This target is a glycosyltransferase from Pseudomonadota.

Target: MNIFQIFISDEGEKDVVFSPYLEMAINSVKSSIPHTSHHIYSHQELREWIQHEYGNEILQAFDKLIPYAFKADLARYLLLYKFGGWYFDISVRVLNGVNVGNDIDFITFFDMPLYSKVSYACNNAIIYSKAKSIILEDTINEVLKNIANENYGKSVLAPTGPICLGKFVAKHTEKLNIHTGLFTELTPSYPNKNRGFVLDNGILFALHKPGNIGGDLTQLGAKGTNNYGELYRVRNIYNKNIHLPNDLILNYNI

Starting nanobody: QVQLVESGGGLVRPGGSLRLSCAASGSTASIDAMGWYRQAPGKQRELVARITYGGSTNYADSVKGRFTISRDNAKNAVYLQMNSLKPEDTAVYYCNAEPSFPGRPDYWGQGTQVTVSS

All structures, contacts and changes in affinity described here come from computational models, and none of them has been measured in an experiment.

## Mutant 1: p.Tyr53Ser

The first parent is the starting nanobody. The substitution falls in CDR2, where the binder's Tyr53 packs against Asn27, Lys30 and Ser31 of the target. (Residues are numbered sequentially along each chain.) Serine keeps a hydroxyl group but loses the whole aromatic ring.

Predicted affinity decreases greatly, and the parent stays as it is. The model no longer settles on a reliable way of docking the mutant, so there are no new contacts to read. The likely reason is lost contact area: serine is too small to cover the surface that tyrosine covers.

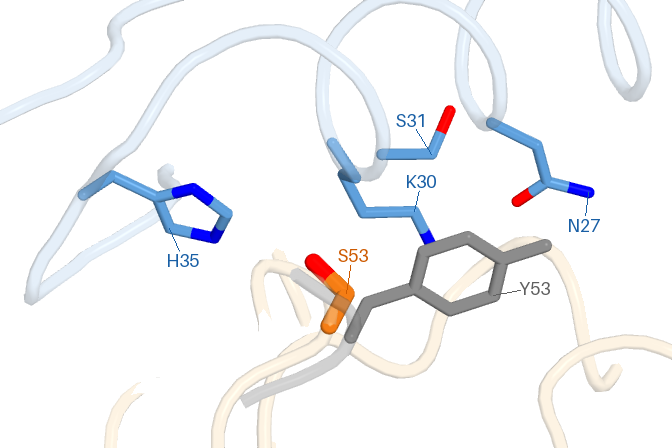
Close-up of p.Tyr53Ser laid onto the parent's pose, with the old side chain in gray, the new one in orange and target residues Asn27, Lys30, Ser31 and His35 in blue. In every panel, a dashed line is a polar contact in that particular model; the text counts only contacts that most of the models share.

## Mutant 2: p.Arg104Tyr

Arg104 sits in CDR3. In the parent it forms a salt bridge with the target's Glu45, packs on Lys14, and uses its side chain to hydrogen-bond to the backbone of Glu13. Tyrosine is also large and can also hydrogen-bond, but it carries no positive charge.

With this substitution, predicted affinity decreases greatly, and the parent is again unchanged. The mutant's placement on the target is too uncertain to assign contacts. A plausible explanation is the missing charge, since neutral tyrosine cannot form a salt bridge with Glu45.

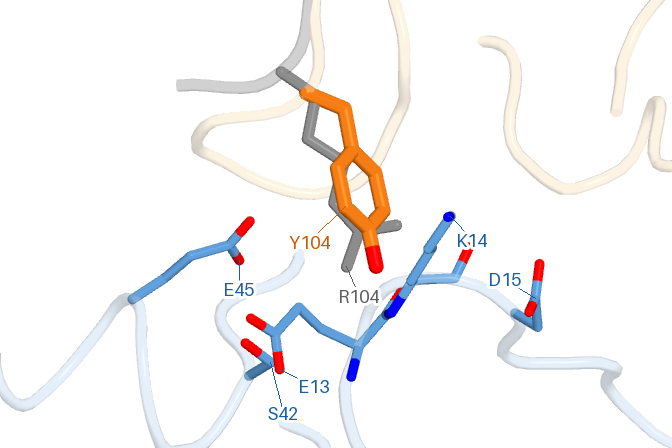
Close-up of p.Arg104Tyr laid onto the parent's pose, with target residues Glu13, Lys14, Asp15, Ser42 and Glu45.

## Mutant 3: p.Tyr53Arg + p.Arg104Asn

Both earlier positions change together. Tyr53 still packs on Asn27, Lys30 and Ser31, and Arg104 still holds Glu45, Lys14 and the backbone of Glu13. The double mutant puts a long, positive side chain at 53 and a short, neutral one at 104.

The result is another large decrease in predicted affinity, so neither substitution is carried forward. The model finds no dependable pose. Asparagine, like tyrosine before it, cannot replace the arginine's charge, while an arginine at 53 brings a positive charge towards the target's Lys30. Either could contribute, and the pair cannot be separated here.

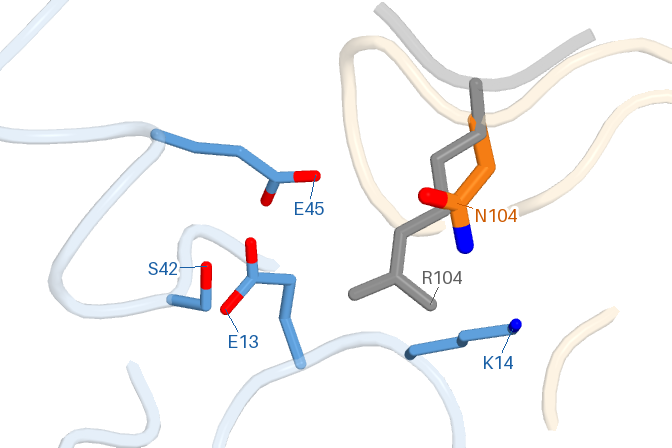
Close-up of p.Arg104Asn laid onto the parent's pose, with target residues Glu13, Lys14, Ser42 and Glu45.

## Mutant 4: p.Ala29Asn + p.Ser100Lys + p.Phe101Leu

In CDR1, Ala29 packs on the target's Glu23, and its backbone hydrogen-bonds to Lys30. In CDR3, Ser100 hydrogen-bonds to His38, packs on His38 and Ile40, and pairs backbone to backbone with Ile40. Its neighbor Phe101 packs on Val16, Phe18, Ile40 and Glu45. The substitutions enlarge the first two side chains and replace the aromatic ring of the third with a smaller aliphatic group.

Predicted affinity decreases greatly, and the parent remains in place. No trustworthy arrangement emerges for the complex. Crowding at 29 and 100 is one possible cause, but the contacts do not show which substitution is responsible.

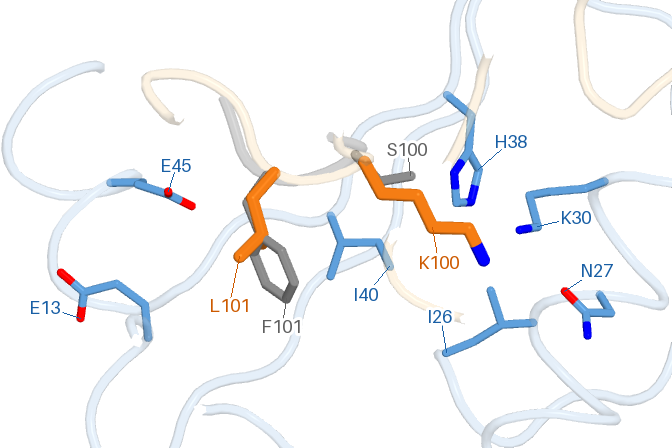
Close-up of p.Ser100Lys and p.Phe101Leu laid onto the parent's pose, with target residues Glu13, Ile26, Asn27, Lys30, His38, Ile40 and Glu45.

## Mutant 5: p.Asp32Gln + p.Gly103Arg

Asp32, in CDR1, hydrogen-bonds to the target's His35 and packs on Lys30 and His38. Gly103, in CDR3, has no steady contact with the target. One substitution trades a negative charge for a longer neutral amide; the other adds a long, positive side chain where there was none.

Predicted affinity increases, and this double mutant becomes the parent. Gln32 now packs on His38 and hydrogen-bonds through its side chain to that residue's backbone. Arg103 forms a salt bridge with Glu48. Elsewhere, the binder's Arg50 loses its hydrogen bond to the backbone of Thr36, while Thr52 gains one to the backbone of His35. The new pairing of opposite charges at Glu48 is a reasonable explanation for the gain, although the two substitutions are not tested apart.

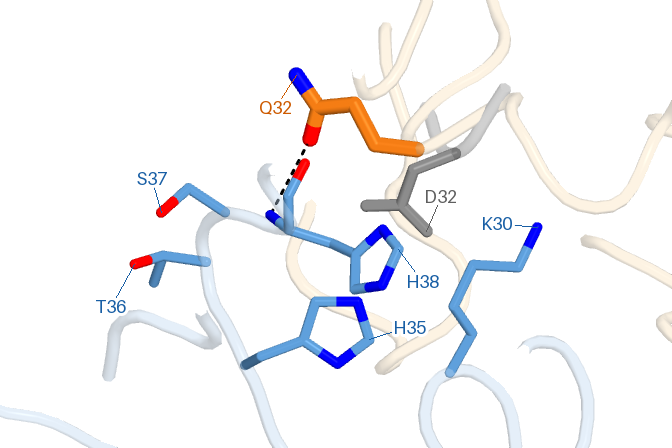
Close-up of p.Asp32Gln, with target residues Lys30, His35, Thr36, Ser37 and His38.

## Mutant 6: p.Ala29Glu + p.Ser56Asp

In the new parent, the backbone of Ala29 hydrogen-bonds to Glu23 and Lys30, and its small side chain packs on Glu23 and Ile26. Ser56, in CDR2, packs on Thr36. Both substitutions introduce a negative charge.

Predicted affinity decreases greatly, and the parent keeps Ala29 and Ser56. The docking is left unresolved. At 29, repulsion is a likely contributor, because a glutamate there would sit close to the target's own Glu23. The share due to Ser56Asp is unknown.

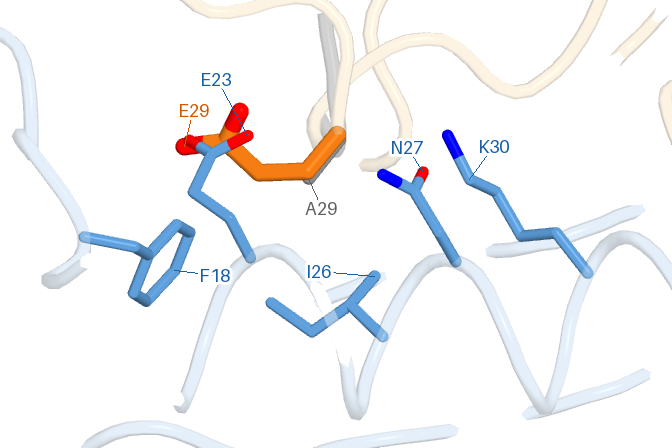
Close-up of p.Ala29Glu laid onto the parent's pose, with target residues Phe18, Glu23, Ile26, Asn27 and Lys30.

## Mutant 7: p.Tyr53His

Tyr53 now packs on Lys30 alone. Histidine is a milder replacement than serine or arginine, since it keeps an aromatic ring, though a smaller one without the hydroxyl group.

Even so, predicted affinity decreases greatly, and Tyr53 stays in the parent. The model cannot place this mutant with confidence either. Serine, arginine and histidine all lack tyrosine's large phenol ring, which suggests that this particular size and shape matters.

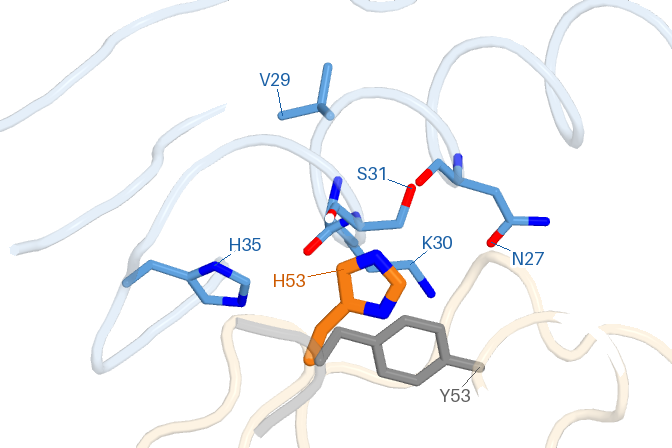
Close-up of p.Tyr53His laid onto the parent's pose, with target residues Asn27, Val29, Lys30, Ser31 and His35.

## Mutant 8: p.Gln32Asp + p.Asn58Asp

Gln32 packs on His38 and hydrogen-bonds to its backbone. Asn58, in CDR2, has no steady contact with the target. The first substitution restores the starting residue at 32, and the second adds a negative charge at 58.

Predicted affinity is essentially unchanged, and the parent keeps Gln32 and Asn58. Asp32 hydrogen-bonds to His35 and packs on Lys30, His35 and His38, while Asp58 still touches nothing steadily. Tyr53 regains its packing on Asn27, but Thr28 loses a backbone hydrogen bond to Lys30, and Thr52 loses its bond to the backbone of His35. These gains and losses may roughly cancel.

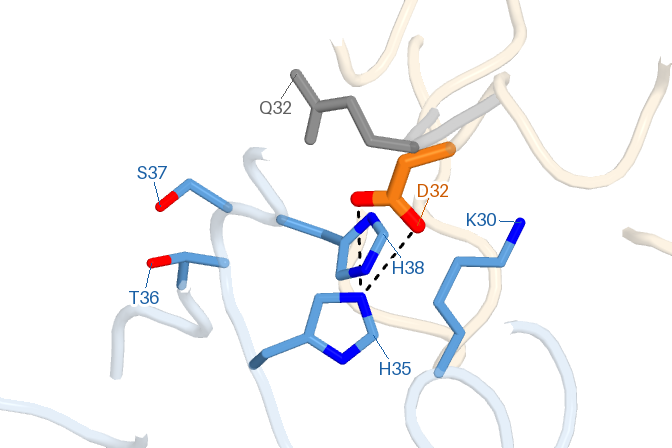
Close-up of p.Gln32Asp, with target residues Lys30, His35, Thr36, Ser37 and His38.

## Mutant 9: p.Ser27Tyr + p.Gln32Leu + p.Ser100Leu

Ser27, in CDR1, makes only marginal contact with Glu23. Gln32 holds His38 by packing and by a hydrogen bond to its backbone. Ser100 hydrogen-bonds to His38, packs on His38 and Ile40, and pairs with the backbone of Ile40. All three substitutions bring in bulk, and two replace polar side chains with purely hydrophobic ones.

Predicted affinity decreases greatly, and nothing is carried forward. The modelled complex has no well-defined pose. Leucine cannot make the side-chain hydrogen bonds that Gln32 and Ser100 offer to His38, which may explain part of the loss.

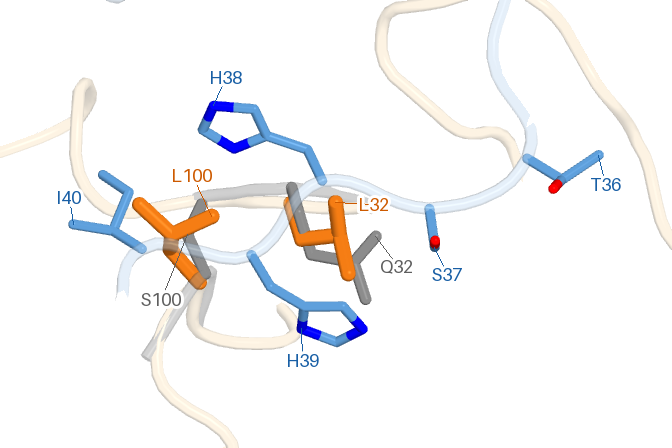
Close-up of p.Gln32Leu and p.Ser100Leu laid onto the parent's pose, with target residues Thr36, Ser37, His38, His39 and Ile40.

## Mutant 10: p.Ser30Leu

Ser30, in CDR1, only grazes the target's Lys30. This single substitution exchanges a small polar side chain for a larger hydrophobic one.

Predicted affinity increases, and Leu30 joins the parent. The new side chain packs on Phe18. Around it, Ser27 gains a hydrogen bond to Glu23 and Thr28 gains one to Asn27, while Gln32 loses its bond to the backbone of His38. The simplest reading is a match of hydrophobic surfaces, leucine against phenylalanine.

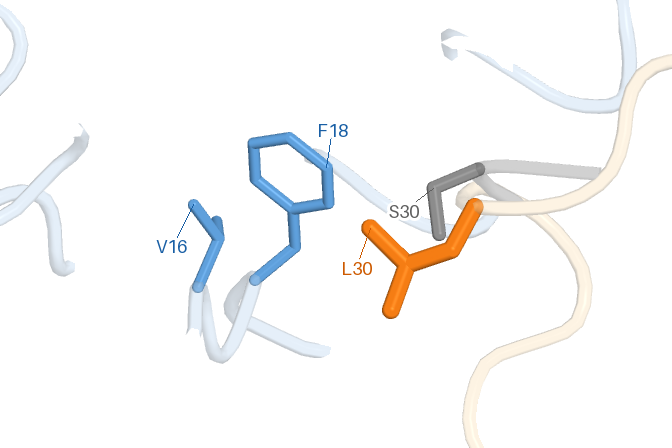
Close-up of p.Ser30Leu, with target residues Val16 and Phe18.

## Mutant 11: p.Gln32Asp + p.Gly54Asp + p.Pro102Lys

Gln32 now only packs on His38. Gly54, in CDR2, hydrogen-bonds to His35 through its backbone. Pro102, in CDR3, packs on Tyr41 and Glu45. The substitutions place negative charges at 32 and 54 and a positive one at 102.

Predicted affinity increases greatly, and all three substitutions enter the parent. The binder also shifts on the target. Asp32 packs on Ser37 and His38 and hydrogen-bonds to the backbone of His38. Asp54 pairs backbone to backbone with His35 and packs on His35 and Thr36. Lys102 packs on His39 and hydrogen-bonds through its side chain to the backbone of His38, something proline's side chain cannot do. That may account for part of the gain, but the three are not separated.

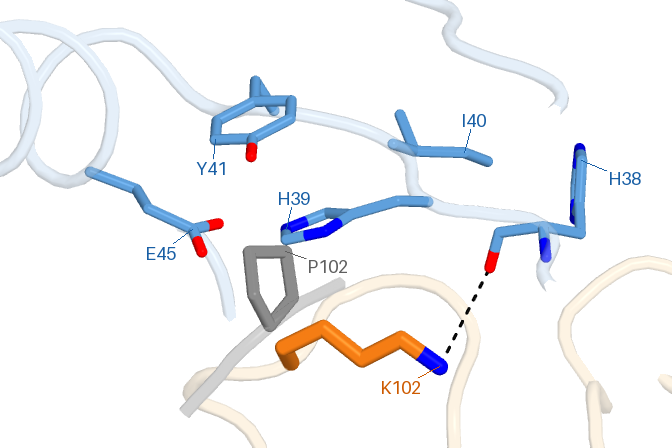
Close-up of p.Pro102Lys, with target residues His38, His39, Ile40, Tyr41 and Glu45.

## Mutant 12: p.Leu30Thr + p.Asp54Phe + p.Lys102Tyr

Leu30 packs on Phe18, Asp54 holds His35 and Thr36, and Lys102 holds His39 and the backbone of His38. The mutant has a smaller, more polar residue at 30 and aromatic rings at 54 and 102.

Predicted affinity decreases greatly, so the parent is retained. Here the model does give contacts. Thr30 still packs on Phe18, Phe54 moves to Ser32, Ile33 and Pro34, and Tyr102 packs on Tyr41, Glu45 and Trp49. Arg104 even gains a salt bridge with Glu45, but Ser27 loses its hydrogen bond to Glu23. New contacts are plentiful, so the contacts alone do not explain the size of the drop.

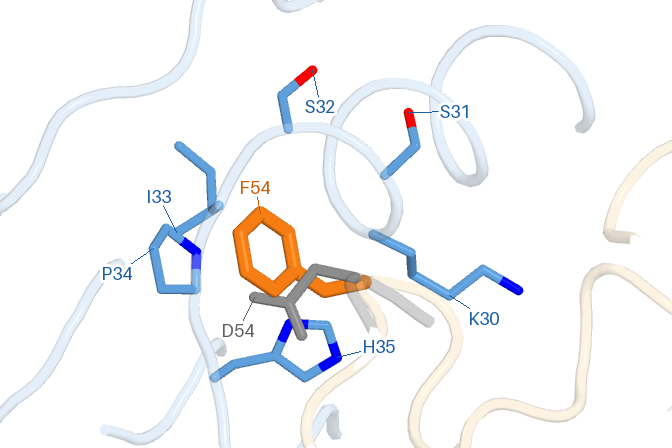
Close-up of p.Asp54Phe with the parent binder laid onto the mutant's pose, with target residues Lys30, Ser31, Ser32, Ile33, Pro34 and His35.

## Mutant 13: p.Leu30Phe + p.Asp54Gly + p.Lys102Pro

The same positions change again, from the same parent contacts. Phenylalanine adds an aromatic ring at 30, while 54 and 102 return to their starting residues.

Predicted affinity decreases greatly, and the parent is kept. Phe30 packs on Val16 as well as Phe18, so hydrophobic contact at 30 survives. Gly54 makes only glancing contact, and Pro102 packs on His39, Tyr41 and Glu45 without the hydrogen bond that Lys102 makes. Losing the polar side chains at 54 and 102 is a likely cause, though the change at 30 cannot be excluded.

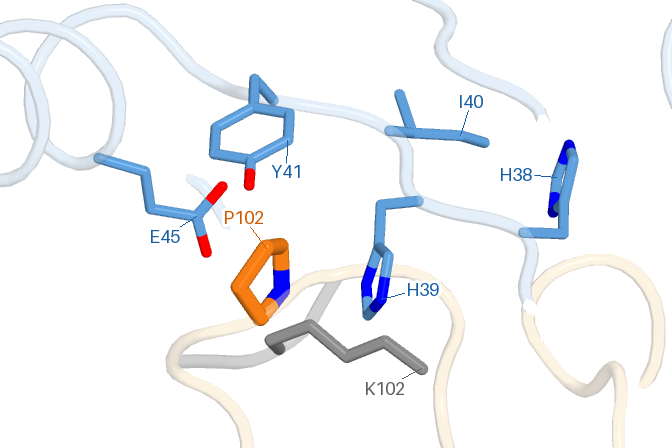
Close-up of p.Lys102Pro, with target residues His38, His39, Ile40, Tyr41 and Glu45.

## Mutant 14: p.Asp32Trp + p.Phe101Trp

Asp32 packs on Ser37 and His38 and hydrogen-bonds to the backbone of His38. Phe101 packs on Phe18 and Ile40. Both positions receive tryptophan, the largest side chain.

Predicted affinity decreases greatly, and the parent stands. The model offers no firm placement for the mutant. Excess bulk is a plausible reason, particularly at 32, where a compact charged residue gives way to a large ring system.

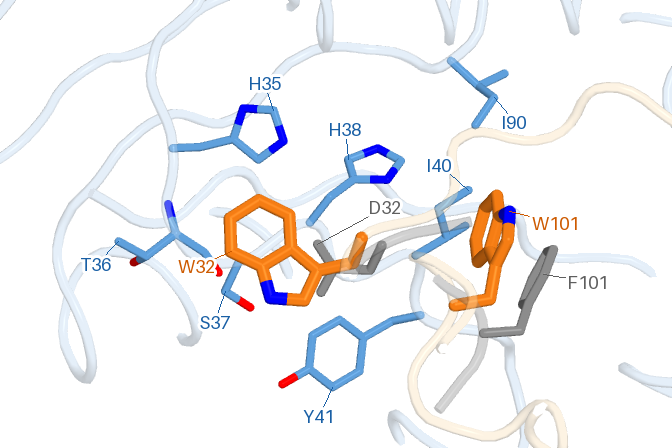
Close-up of p.Asp32Trp and p.Phe101Trp laid onto the parent's pose, with target residues His35, Thr36, Ser37, His38, Ile40, Tyr41 and Ile90.

## The final design

The best design overall is mutant 11. It differs from the starting nanobody by p.Ser30Leu + p.Gly54Asp + p.Pro102Lys + p.Gly103Arg, with Asp32 back at its starting identity, and its predicted affinity is much higher than the start's.

Final nanobody: QVQLVESGGGLVRPGGSLRLSCAASGSTALIDAMGWYRQAPGKQRELVARITYDGSTNYADSVKGRFTISRDNAKNAVYLQMNSLKPEDTAVYYCNAEPSFKRRPDYWGQGTQVTVSS

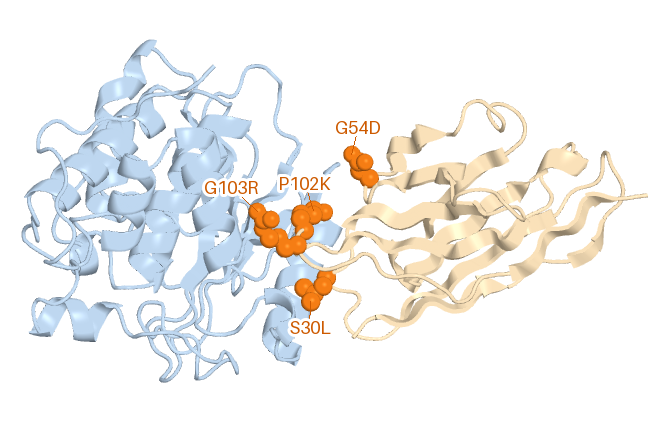
The whole final complex, with the target in pale blue, the binder in pale orange, and the side chains that differ from the start shown as orange spheres.

## What this target wants from a binder

The predictions favor a large phenol ring at 53, packed near Lys30; serine and histidine each fail there alone, and arginine fails alongside another change. They also favor a positive charge at 104, near the acidic Glu13 and Glu45. Arginine at 103, which reaches Glu48, arrives with a gain but is never tested alone.

Position 30 favors a hydrophobic side chain against Phe18. Leucine beats serine there in a clean comparison, while threonine and phenylalanine are tried only in combinations that lose. Along the strand around His38, polar side chains look best: aspartate or glutamine at 32, serine at 100 and lysine at 102. Aspartate at 54, beside His35 and Thr36, belongs to the same favorable set. Support for 54 and 102 comes from grouped substitutions, so their individual shares remain open.

What to avoid is bulk or a purely hydrophobic side chain at 32 and 100, and a negative charge at 29, close to Glu23. Phe101 is best left alone, since both leucine and tryptophan appear there only in losing mutants. These last cautions also rest on combined changes and are worth testing one at a time.